# Nanobody variants against a polyketide cyclase/dehydrase

The target is a polyketide cyclase/dehydrase from Pseudomonadota.

Target sequence: MLAFPVGCSRAKLAFRNPRLLRQQGKIMWTHEESIETSAAPARIWQLFADVQGWKKWNKGIDNIQIHGPFSDGTTFTMQPPGEDVFTTTLIDVRENQGFTDETIIDGTRVLVHHKIVPLASGGSKIIYSTEITGPAAADFGPMVTADFPDVLSALKNIAELS

Starting nanobody, numbered sequentially rather than by an antibody scheme: EVQLVESGGGVVQPGRSLRLSCAASGFTISDYSMHWVRQAPGKGLEWIGNIIKKGITYYNPSLKSLVTISRDDSTNTLYLQMNSLRAEDTAIYYCARASSWLRLFFNRKTSWGKGTLVTVSS

Predicted structure:
């Protein structure tokens, strides 16, 4: 008996044909959440760059390990509670401004952008956004972004403690 | 052997509430991320939400005000509470255990129930 839901035959073809993956890159799902904090951009950046420390405030992380410096091309592995480890790649790492992680899974590309915008008050606006392209973009979107409000709130809380 | 059996579906009038159950055997549900997914007639699969090992729930933003996911560890049962049901909530509702939430729909390790049909009609 097939392990897949009904209608998965096109997904198998996409995995074997790289040009079909490029055609499917036209399917895009996007979402954005933000929070404002009194914490300065440098403080938010310090928390972003301390990848091993993310599990201290992000309840969506049981285990995490970065495999190099906090810079473009470095991978990290992350294990959510009750789930397998997955690997993602840092791209567009810009000191005091943000970073993006990229995960490619079964022909679908998931980008999560983490931006720091300085406020006139001396605080920051923190923006998490996602960009998903590929055959399952609409299916992944809600799952990828469902925890953004909780994660942003937790980041604000720890940033404002010190 | 892993088994997931959904129940509690049926015909319900618009505006009413319904609680679905998913009885699990062959594993302990509190050790995994457990998901609810639905498929309306002629539509693709729609993720409703999950409950992770730590007991925190996450929901599809379009459904967040209408649904609540919970579990009873003593009976190894997952629940979906749905409120203010509408005709567009007519669907087959599935529970699933995923090894990775990123691969829920494409991973052979995902275990699915057979589904329970909810029909919302006057």
């Amino acid at each position: 008996m097939l392990a897949f839901p009904v209608g998965c035959s096109r997904a198998k073809l996409a995995f074997r044909n790289p040009r079909l993956l490029r055609q499917q890159g036209k399917i895009m799902w996007t979402h954005e959440e933000s929070i404002e904090t009194s914490a300065a951009p440098a403080r938010i950046w310090q928390l972003f760059a301390d990848v091993q420390g993310w599990k201290k405030w992000n309840k969506g992380i049981d285990n995490i390990q970065i495999h190099g410096p906090f810079s473009d091309g470095t991978t990290f592995t992350m294990q959510p509670p009750g789930e397998d480890v997955f690997t993602t790649t840092l791209i567009d790492v810009r000191e005091n401004q943000g970073f993006t992680d990229e995960t490619i899974i079964d022909g679908t590309r998931v980008l999560v952008h983490h931006k720091i915008v300085p406020l006139a008050s001396g605080g920051s606006k923190i923006i998490y956004s996602t960009e998903i392209t590929g055959p399952a973009a609409a299916d992944f979107g809600p799952m990828v972004t469902a925890d953004f409000p909780d994660v942003l709130s937790a980041l604000k809380n720890i940033a404002e403690l010190s | 052997e892993v088994q997931l059996v959904e129940s509690g579906g049926g015909v319900v009038q618009p505006g009413r509430s319904l609680r679905l159950s998913c009885a699990a055997s062959g594993f302990t549900i509190s050790d995994y991320s457990m998901h609810w997914v639905r498929q309306a007639p002629g539509k693709g699969l729609e993720w409703i939400g999950n409950i992770i090992k730590k007991g925190i729930t996450y929901y599809n933003p379009s459904l967040k005000s209408l649904v609540t996911i919970s579990r009873d560890d003593s009976t190894n049962t997952l629940y979906l509470q749905m409120n203010s049901l509408r005709a567009e909530d007519t669907a087959i509702y599935y529970c699933a255990r995923a090894s990775s939430w990123l691969r829920l729909f494409f991973n052979r390790k995902t275990s699915w129930g057979k589904g329970t049909l909810v029909t919302v009609s006057s």

All structures and binding effects here are computed, not measured.

## Trp101Ile

Q: What happens when Trp101Ile shrinks a side chain in the binder's CDR3 loop?

A: The variant scores above the start and becomes the incumbent, the design to beat. Isoleucine keeps the backbone hydrogen bond to target Glu83 and the packing against Glu83 and Met143, but gives up Pro80 and Val144. The binder shifts, and its Ser33 stops hydrogen bonding to Glu83. These losses do not explain the gain, though a compact hydrophobic residue may fit more easily.

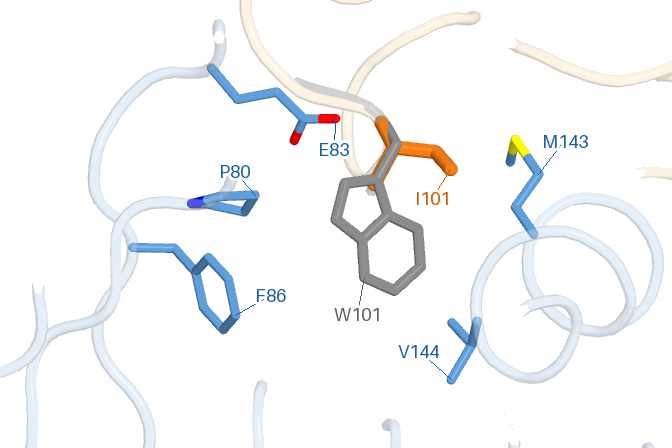
Trp101Ile, with the old side chain gray, the new one orange, and target Pro80, Glu83, Phe86, Met143 and Val144 blue. The close-ups each come from a single predicted structure, whose polar contacts are dashed; only those that persist from model to model count as bonds in the text.

## Asp31Ser

Q: Does removing a CDR1 charge with Asp31Ser matter?

A: The modelled interaction is essentially unchanged, so the incumbent keeps Asp31. Either residue only grazes target Gly82, suggesting that this charge contributes little, although the pose moves.

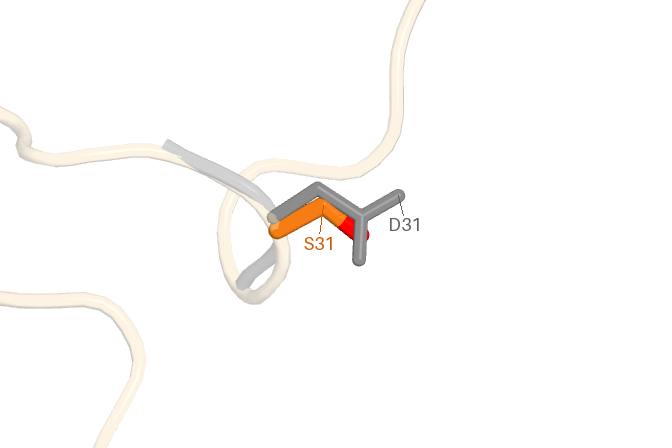
Asp31Ser, with no target residue near enough to draw.

## Asp31Gly + Tyr32Phe + Ser33Asp + Ser99Gly

Q: How do Asp31Gly + Tyr32Phe + Ser33Asp in CDR1 fare alongside Ser99Gly in CDR3?

A: They bring a large predicted loss and are dropped. In the incumbent, residues 31 and 32 skim target Gly82, Ser33 rests against Glu83, and the backbones of Ser33 and Ser99 hydrogen bond to target Gly82 and Asp84, respectively. The variant cannot be placed reliably. Its Asp33 might repel Glu83, and the glycines might loosen the loops.

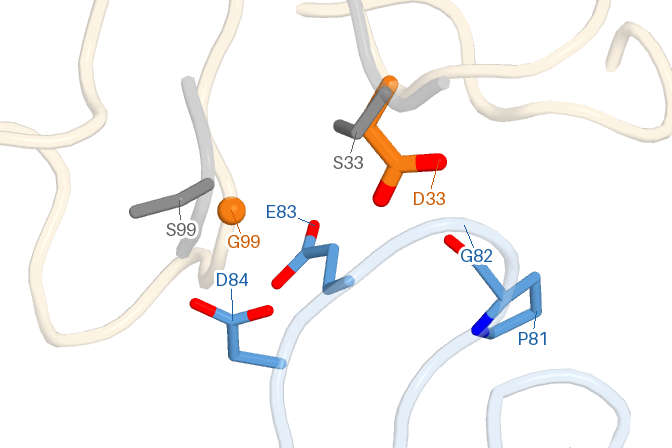
Ser33Asp + Ser99Gly beside target Pro81, Gly82, Glu83 and Asp84.

## Ile56Ser + Tyr58Arg

Q: What comes of making CDR2 more polar with Ile56Ser + Tyr58Arg?

A: The variant scores below the incumbent, which stays. Ser56 loses isoleucine's contact with target Lys59. Tyr58 lies against target Ala146, Asp147 and Asp150, whereas arginine keeps only Ala146 and hydrogen bonds to the Met143 backbone. As the pose moves, binder Ser99 gains a hydrogen bond to target Asp84, and binder Lys54 loses its bond to Lys59. The new polar contacts apparently fail to repay the lost packing.

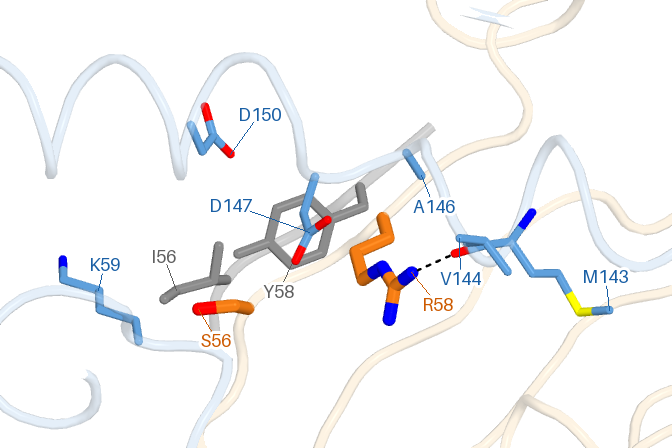
Ile56Ser + Tyr58Arg with target Lys59, Met143, Ala146, Asp147 and Asp150.

## Ser33Arg + Ile52Glu + Ser99Asp + Phe106Met

Q: What if Ser33Arg + Ile52Glu + Ser99Asp + Phe106Met alters every CDR at once?

A: The combination is far inferior by the score and is set aside. No dependable pose emerges, so only the old contacts offer clues. Glu52 puts a charge where isoleucine meets target Pro81, and Asp99 could repel target Asp84. Arg33 adds bulk beside target Glu83, while Met106 removes a ring from target Ala136 and Phe140. Any of these could contribute.

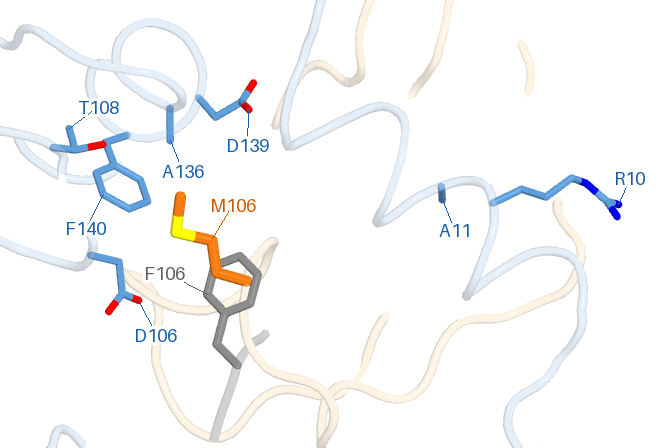
Phe106Met among target residues including Ala136, Asp139 and Phe140.

## Lys53Phe + Leu102Phe

Q: How does the binder respond to new rings in CDR2 and CDR3, Lys53Phe + Leu102Phe?

A: The modelled interaction gets much weaker, and the incumbent stands. Its Lys53 lies along target Pro81 and Gly82, and its Leu102 meets target Phe86 and Ile105. Rigid rings might crowd either site, but the variant's placement is too uncertain to tell.

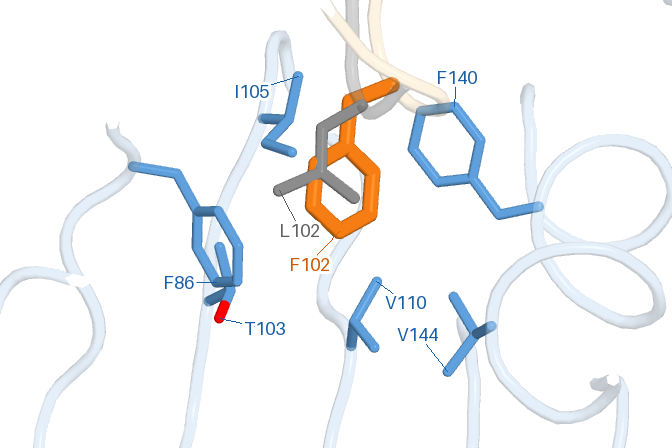
Leu102Phe with target Phe86, Thr103, Ile105, Val110, Phe140 and Val144.

## Lys54Arg + Phe106Arg

Q: What do arginines in CDR2 and CDR3, Lys54Arg + Phe106Arg, bring?

A: The result is a large predicted gain and a new incumbent. Arg54 keeps the salt bridge to target Asp62 and the contact with Pro81, while its hydrogen bond moves from the backbone of Lys59 to that of Ile61. Arg106 retains target Ala136 but leaves Phe140.

In the shifted pose, binder Leu102 trades target Phe86 for Met143 and Val144, and binder Ser99 adds a hydrogen bond to target Asp84. Better seating of the loops may explain the gain, but neither arginine can be credited alone.

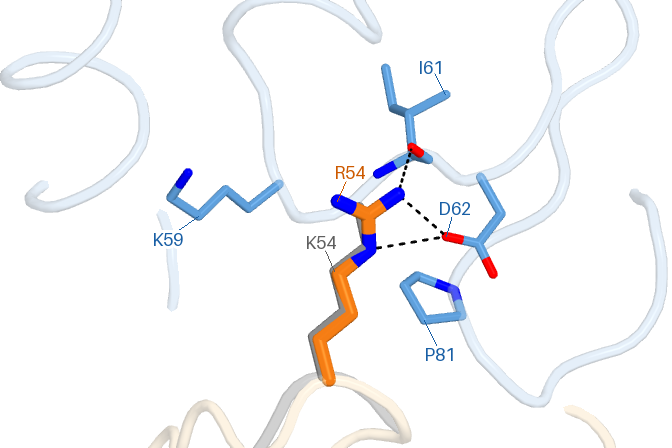
Lys54Arg with target Lys59, Ile61, Asp62 and Pro81.

## Ala98Ser + Ile101Leu + Asn107Asp + Arg108Glu

Q: Where does a CDR3 carrying Ala98Ser + Ile101Leu + Asn107Asp + Arg108Glu rank?

A: It is superior by the score, and all four replacements carry forward. Leu101 keeps the backbone hydrogen bond to target Glu83 and the contact with Met143, but no longer presses against Glu83. Binder Ser33 regains its hydrogen bond to that glutamate, perhaps because leucine leaves it room. Residue 98 still only brushes target Gly82, and residues 107 and 108 make no lasting contact before or after, so the source of the gain is uncertain.

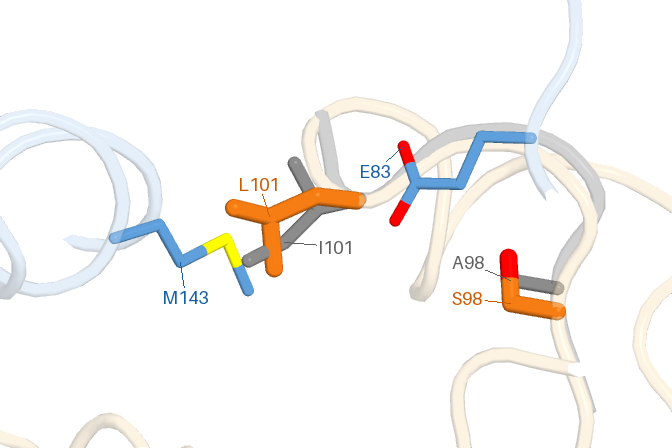
Ala98Ser + Ile101Leu with target Glu83 and Met143.

## Asp31Glu + Leu101Pro

Q: What follows from Asp31Glu + Leu101Pro?

A: The pair is expected to hurt greatly and is not kept. Residue 31 remains marginal. Pro101 touches target Glu83 but loses the backbone hydrogen bond to it, along with the Met143 contact. Proline lacks an amide hydrogen and constrains the loop, making it the likelier cause. Binder Arg106 reaches target Phe140 in the altered pose, evidently without compensating.

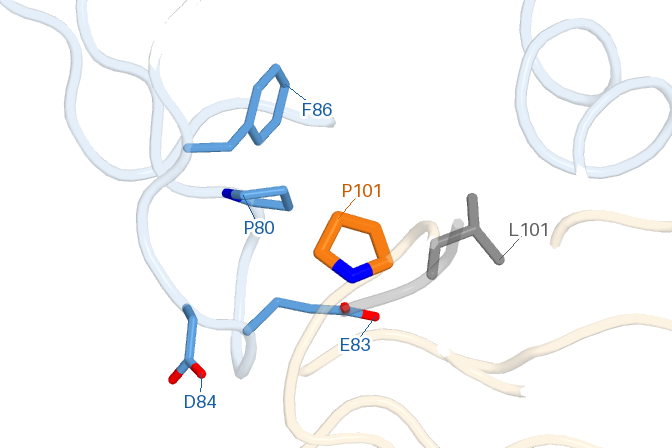
Leu101Pro near target Pro80, Glu83, Asp84 and Phe86, with the old binder laid onto the new pose.

## Lys53Phe

Q: What does Lys53Phe do on its own?

A: It scores far below the incumbent, so lysine stays. The ring keeps target Pro81 and Gly82 and adds Asp62, but the binder moves. Its Ser33 loses hold of target Glu83, and its Arg54 loses the hydrogen bond to target Ile61. A flexible, positive side chain probably suits this acidic neighborhood better.

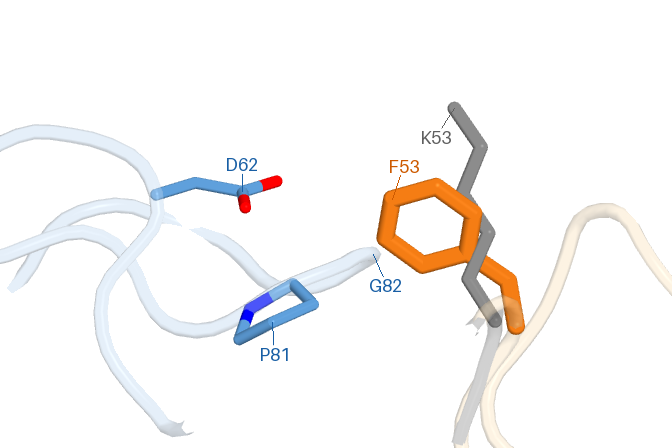
Lys53Phe, overlaid in the new pose, with target Asp62, Pro81 and Gly82.

## Leu102Phe + Arg106Tyr

Q: How does a more aromatic CDR3, Leu102Phe + Arg106Tyr, compare?

A: The modelled interaction gets weaker, leaving the incumbent in place. Its Leu102 nestles among target Ile105, Phe140, Met143 and Val144, and phenylalanine loses Met143. Its Arg106 now forms a salt bridge with target Asp139, which tyrosine exchanges for a hydrogen bond and packing against Asp139 and Phe140. Binder Arg103 also slips off target Ile105. Either poorer fit or the missing charge could be responsible.

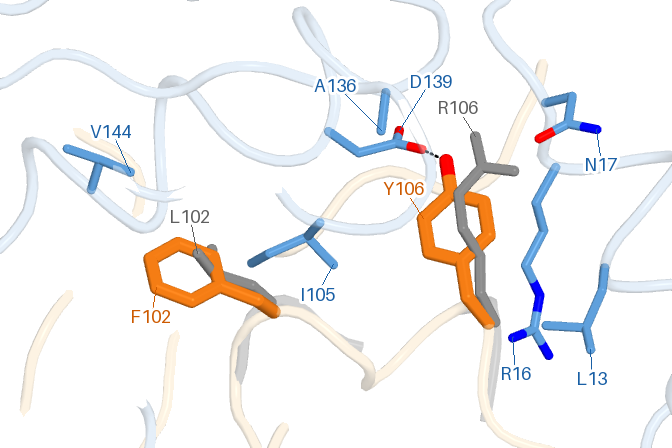
Leu102Phe + Arg106Tyr, overlaid in the new pose, with target residues including Ile105, Ala136, Asp139 and Val144.

## Ser33Ile + Tyr58Phe

Q: What happens when Ser33Ile + Tyr58Phe removes hydroxyls from CDR1 and CDR2?

A: A large predicted loss rules the pair out. Ile33 still touches target Glu83, but its side chain cannot hydrogen bond. Phe58 keeps target Ala146 and Asp147 but loses Asp150. The pose also changes: binder Lys53 leaves target Pro81, binder Ser99 loses its side-chain bond to target Asp84, and binder Arg54 switches from target Ile61 to Lys59. Hydroxyls may suit these acidic surroundings, though isoleucine's bulk could also matter.

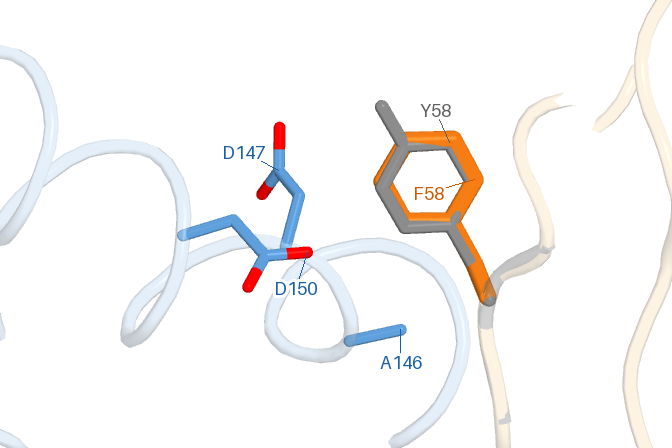
Tyr58Phe, overlaid in the new pose, with target Ala146, Asp147 and Asp150.

## Leu101Arg

Q: What is the effect of adding a CDR3 charge with Leu101Arg?

A: The variant is inferior by the score, and leucine remains. The pose shifts, yet arginine keeps both the backbone hydrogen bond to target Glu83 and the Met143 contact. The contacts thus leave the loss unexplained, although partly burying a charge beside methionine may be costly.

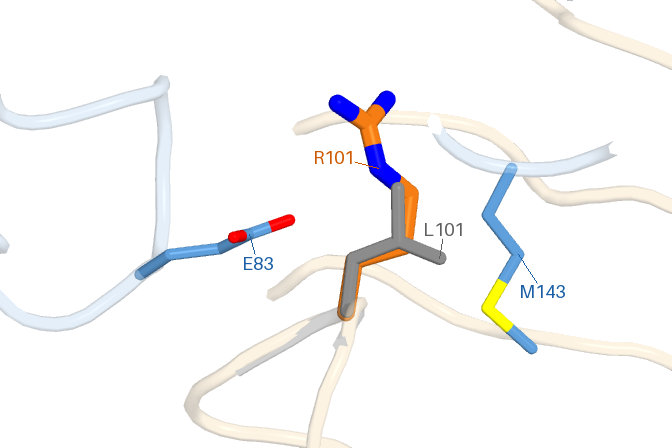
Leu101Arg with target Glu83 and Met143.

## Leu102Ser

Q: How does the small, polar replacement Leu102Ser perform?

A: It scores far below the incumbent and is discarded. Serine hardly reaches target Ile105 and Phe140 and loses Met143 and Val144, probably leaving this hydrophobic patch poorly covered. As the binder moves, its Arg103 loses both target Ile105 and a salt bridge to target Asp106, and its Arg54 releases target Ile61.

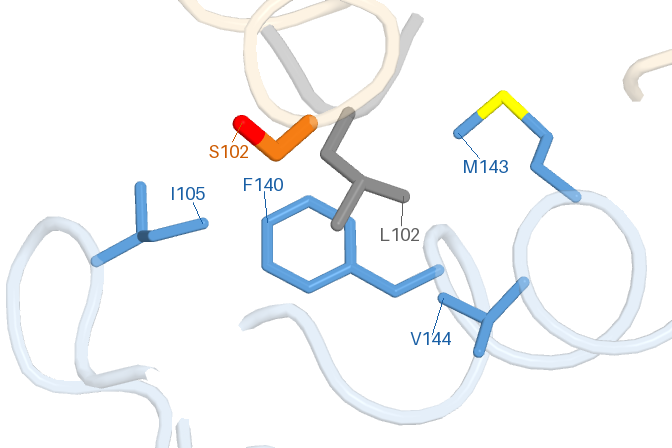
Leu102Ser with target Ile105, Phe140, Met143 and Val144.

## Leu102Ala

Q: What about Leu102Ala, which is small but nonpolar?

A: This too is expected to hurt greatly, so Leu102 stays. Alanine retains only target Ile105. Elsewhere, binder Arg103 and Leu104 come away from target Ile105 and Met143, respectively, and binder Ser33 loses its hydrogen bond to target Glu83. Together with serine, alanine suggests that this position needs reach as well as hydrophobicity.

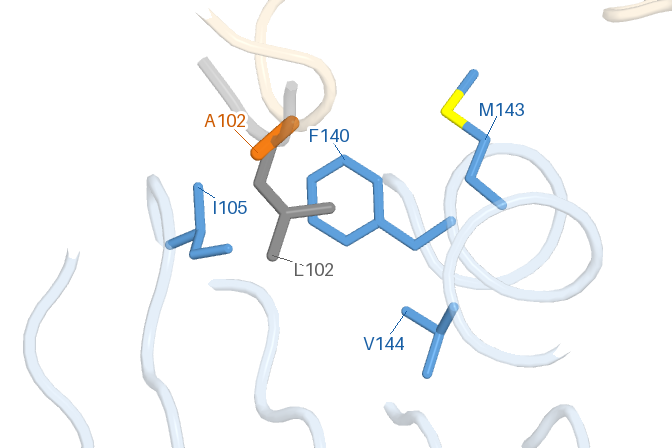
Leu102Ala with target Ile105, Phe140, Met143 and Val144.

## Arg54Leu + Leu102Val

Q: Where do the branched hydrophobic replacements Arg54Leu + Leu102Val land?

A: They are far inferior by the score, and neither is retained. Leu54 forfeits the salt bridge to target Asp62 and the hydrogen bond to Ile61, merely brushing Lys59 and Pro81. The shorter Val102 holds target Ile105 and Phe140 but misses Met143 and Val144. Binder Ser33 also loses its bond to target Glu83. Both replacements plausibly contribute.

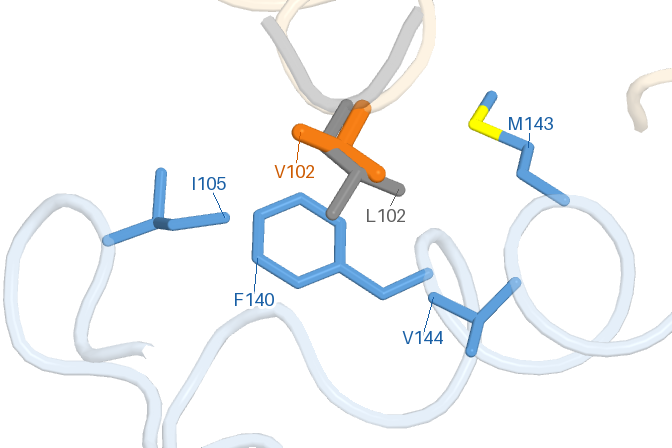
Leu102Val with target Ile105, Phe140, Met143 and Val144.

## Tyr58Gly + Leu102His + Arg106Asn + Lys109Asn

Q: What results from Tyr58Gly + Leu102His + Arg106Asn + Lys109Asn across CDR2 and CDR3?

A: The modelled interaction gets much weaker, and the incumbent holds. Gly58 has no ring to lay against the target helix, and the asparagines give up salt bridges to target Asp139 and Asp84. His102 keeps target Ile105 and Phe140 but exchanges Met143 and Val144 for Asp84 and Phe86. With packing, charge and pose all changing, no single cause can be assigned.

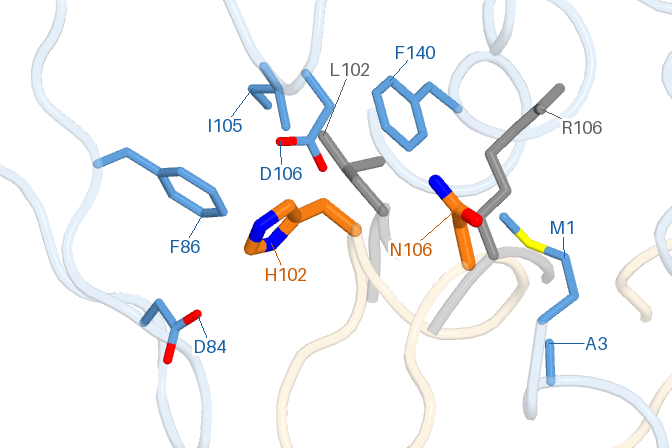
Leu102His + Arg106Asn, overlaid in the new pose, with target residues including Met1, Ala3, Asp84, Phe86, Ile105 and Phe140.

## Ser99Gly + Ser100His + Arg103Tyr + Phe105Leu

Q: How does reshaping CDR3 with Ser99Gly + Ser100His + Arg103Tyr + Phe105Leu turn out?

A: It gives a large predicted loss and is not adopted. Gly99 keeps the backbone hydrogen bond to target Asp84 but loses the side-chain one, and Tyr103 gives up the salt bridge to target Asp106. Leu105 moves from target Asp139 and Met143 to Phe15, Ala136 and Phe140, while binder Leu102 also leaves Met143. New contacts, including binder His100 against target Phe86 and a hydrogen bond from binder Tyr58 to target Asp150, apparently cannot compensate.

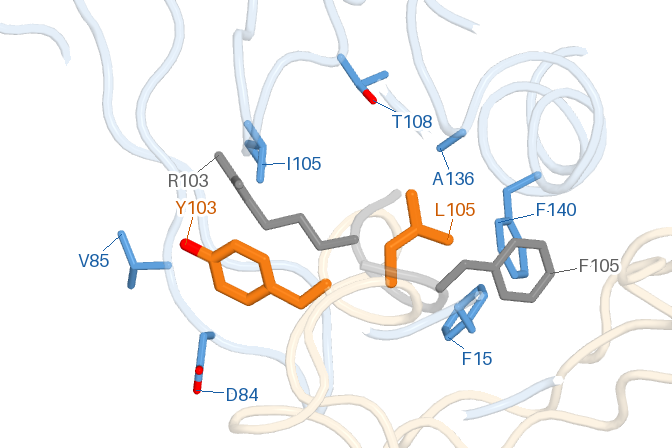
Arg103Tyr + Phe105Leu, overlaid in the new pose, with target residues including Phe15, Asp84, Ile105, Ala136 and Phe140.

## The resulting design

The overall best carries Lys54Arg + Ala98Ser + Trp101Leu + Phe106Arg + Asn107Asp + Arg108Glu. It scores far above the start, and its interface is predicted with confidence.

Final sequence: EVQLVESGGGVVQPGRSLRLSCAASGFTISDYSMHWVRQAPGKGLEWIGNIIKRGITYYNPSLKSLVTISRDDSTNTLYLQMNSLRAEDTAIYYCARSSSLLRLFRDEKTSWGKGTLVTVSS

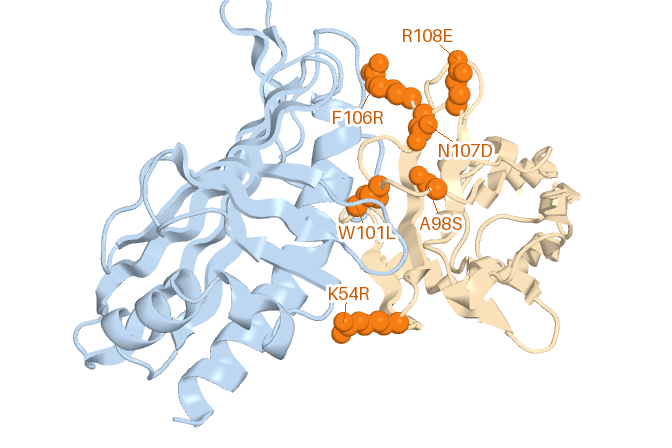
The final complex, with the target pale blue, the binder pale orange, and side chains that differ from the start as orange spheres.

## What this target wants from a binder

The predictions favor leucine at binder position 102, covering target Ile105, Phe140, Met143 and Val144. Beside it, they favor a medium-sized aliphatic residue at 101 whose backbone can hydrogen bond to target Glu83. Binder Leu104, Phe105 and framework Trp47 also surround Met143, although none is tested alone.

Around this hydrophobic center, the favored design pairs binder Arg54, Arg103, Arg106 and Lys109 with target Asp62, Asp106, Asp139 and Asp84, respectively. It keeps serines at 33 and 99 to hydrogen bond with target Glu83 and Asp84, and tyrosine at 58 against the target helix. Support for these choices comes from combined replacements, whereas the preference for lysine over phenylalanine at 53 is tested directly.

The predictions argue against shrinking binder residue 102, placing arginine or probably proline at 101, putting phenylalanine at 53, and trading the surrounding salt bridges for extra packing.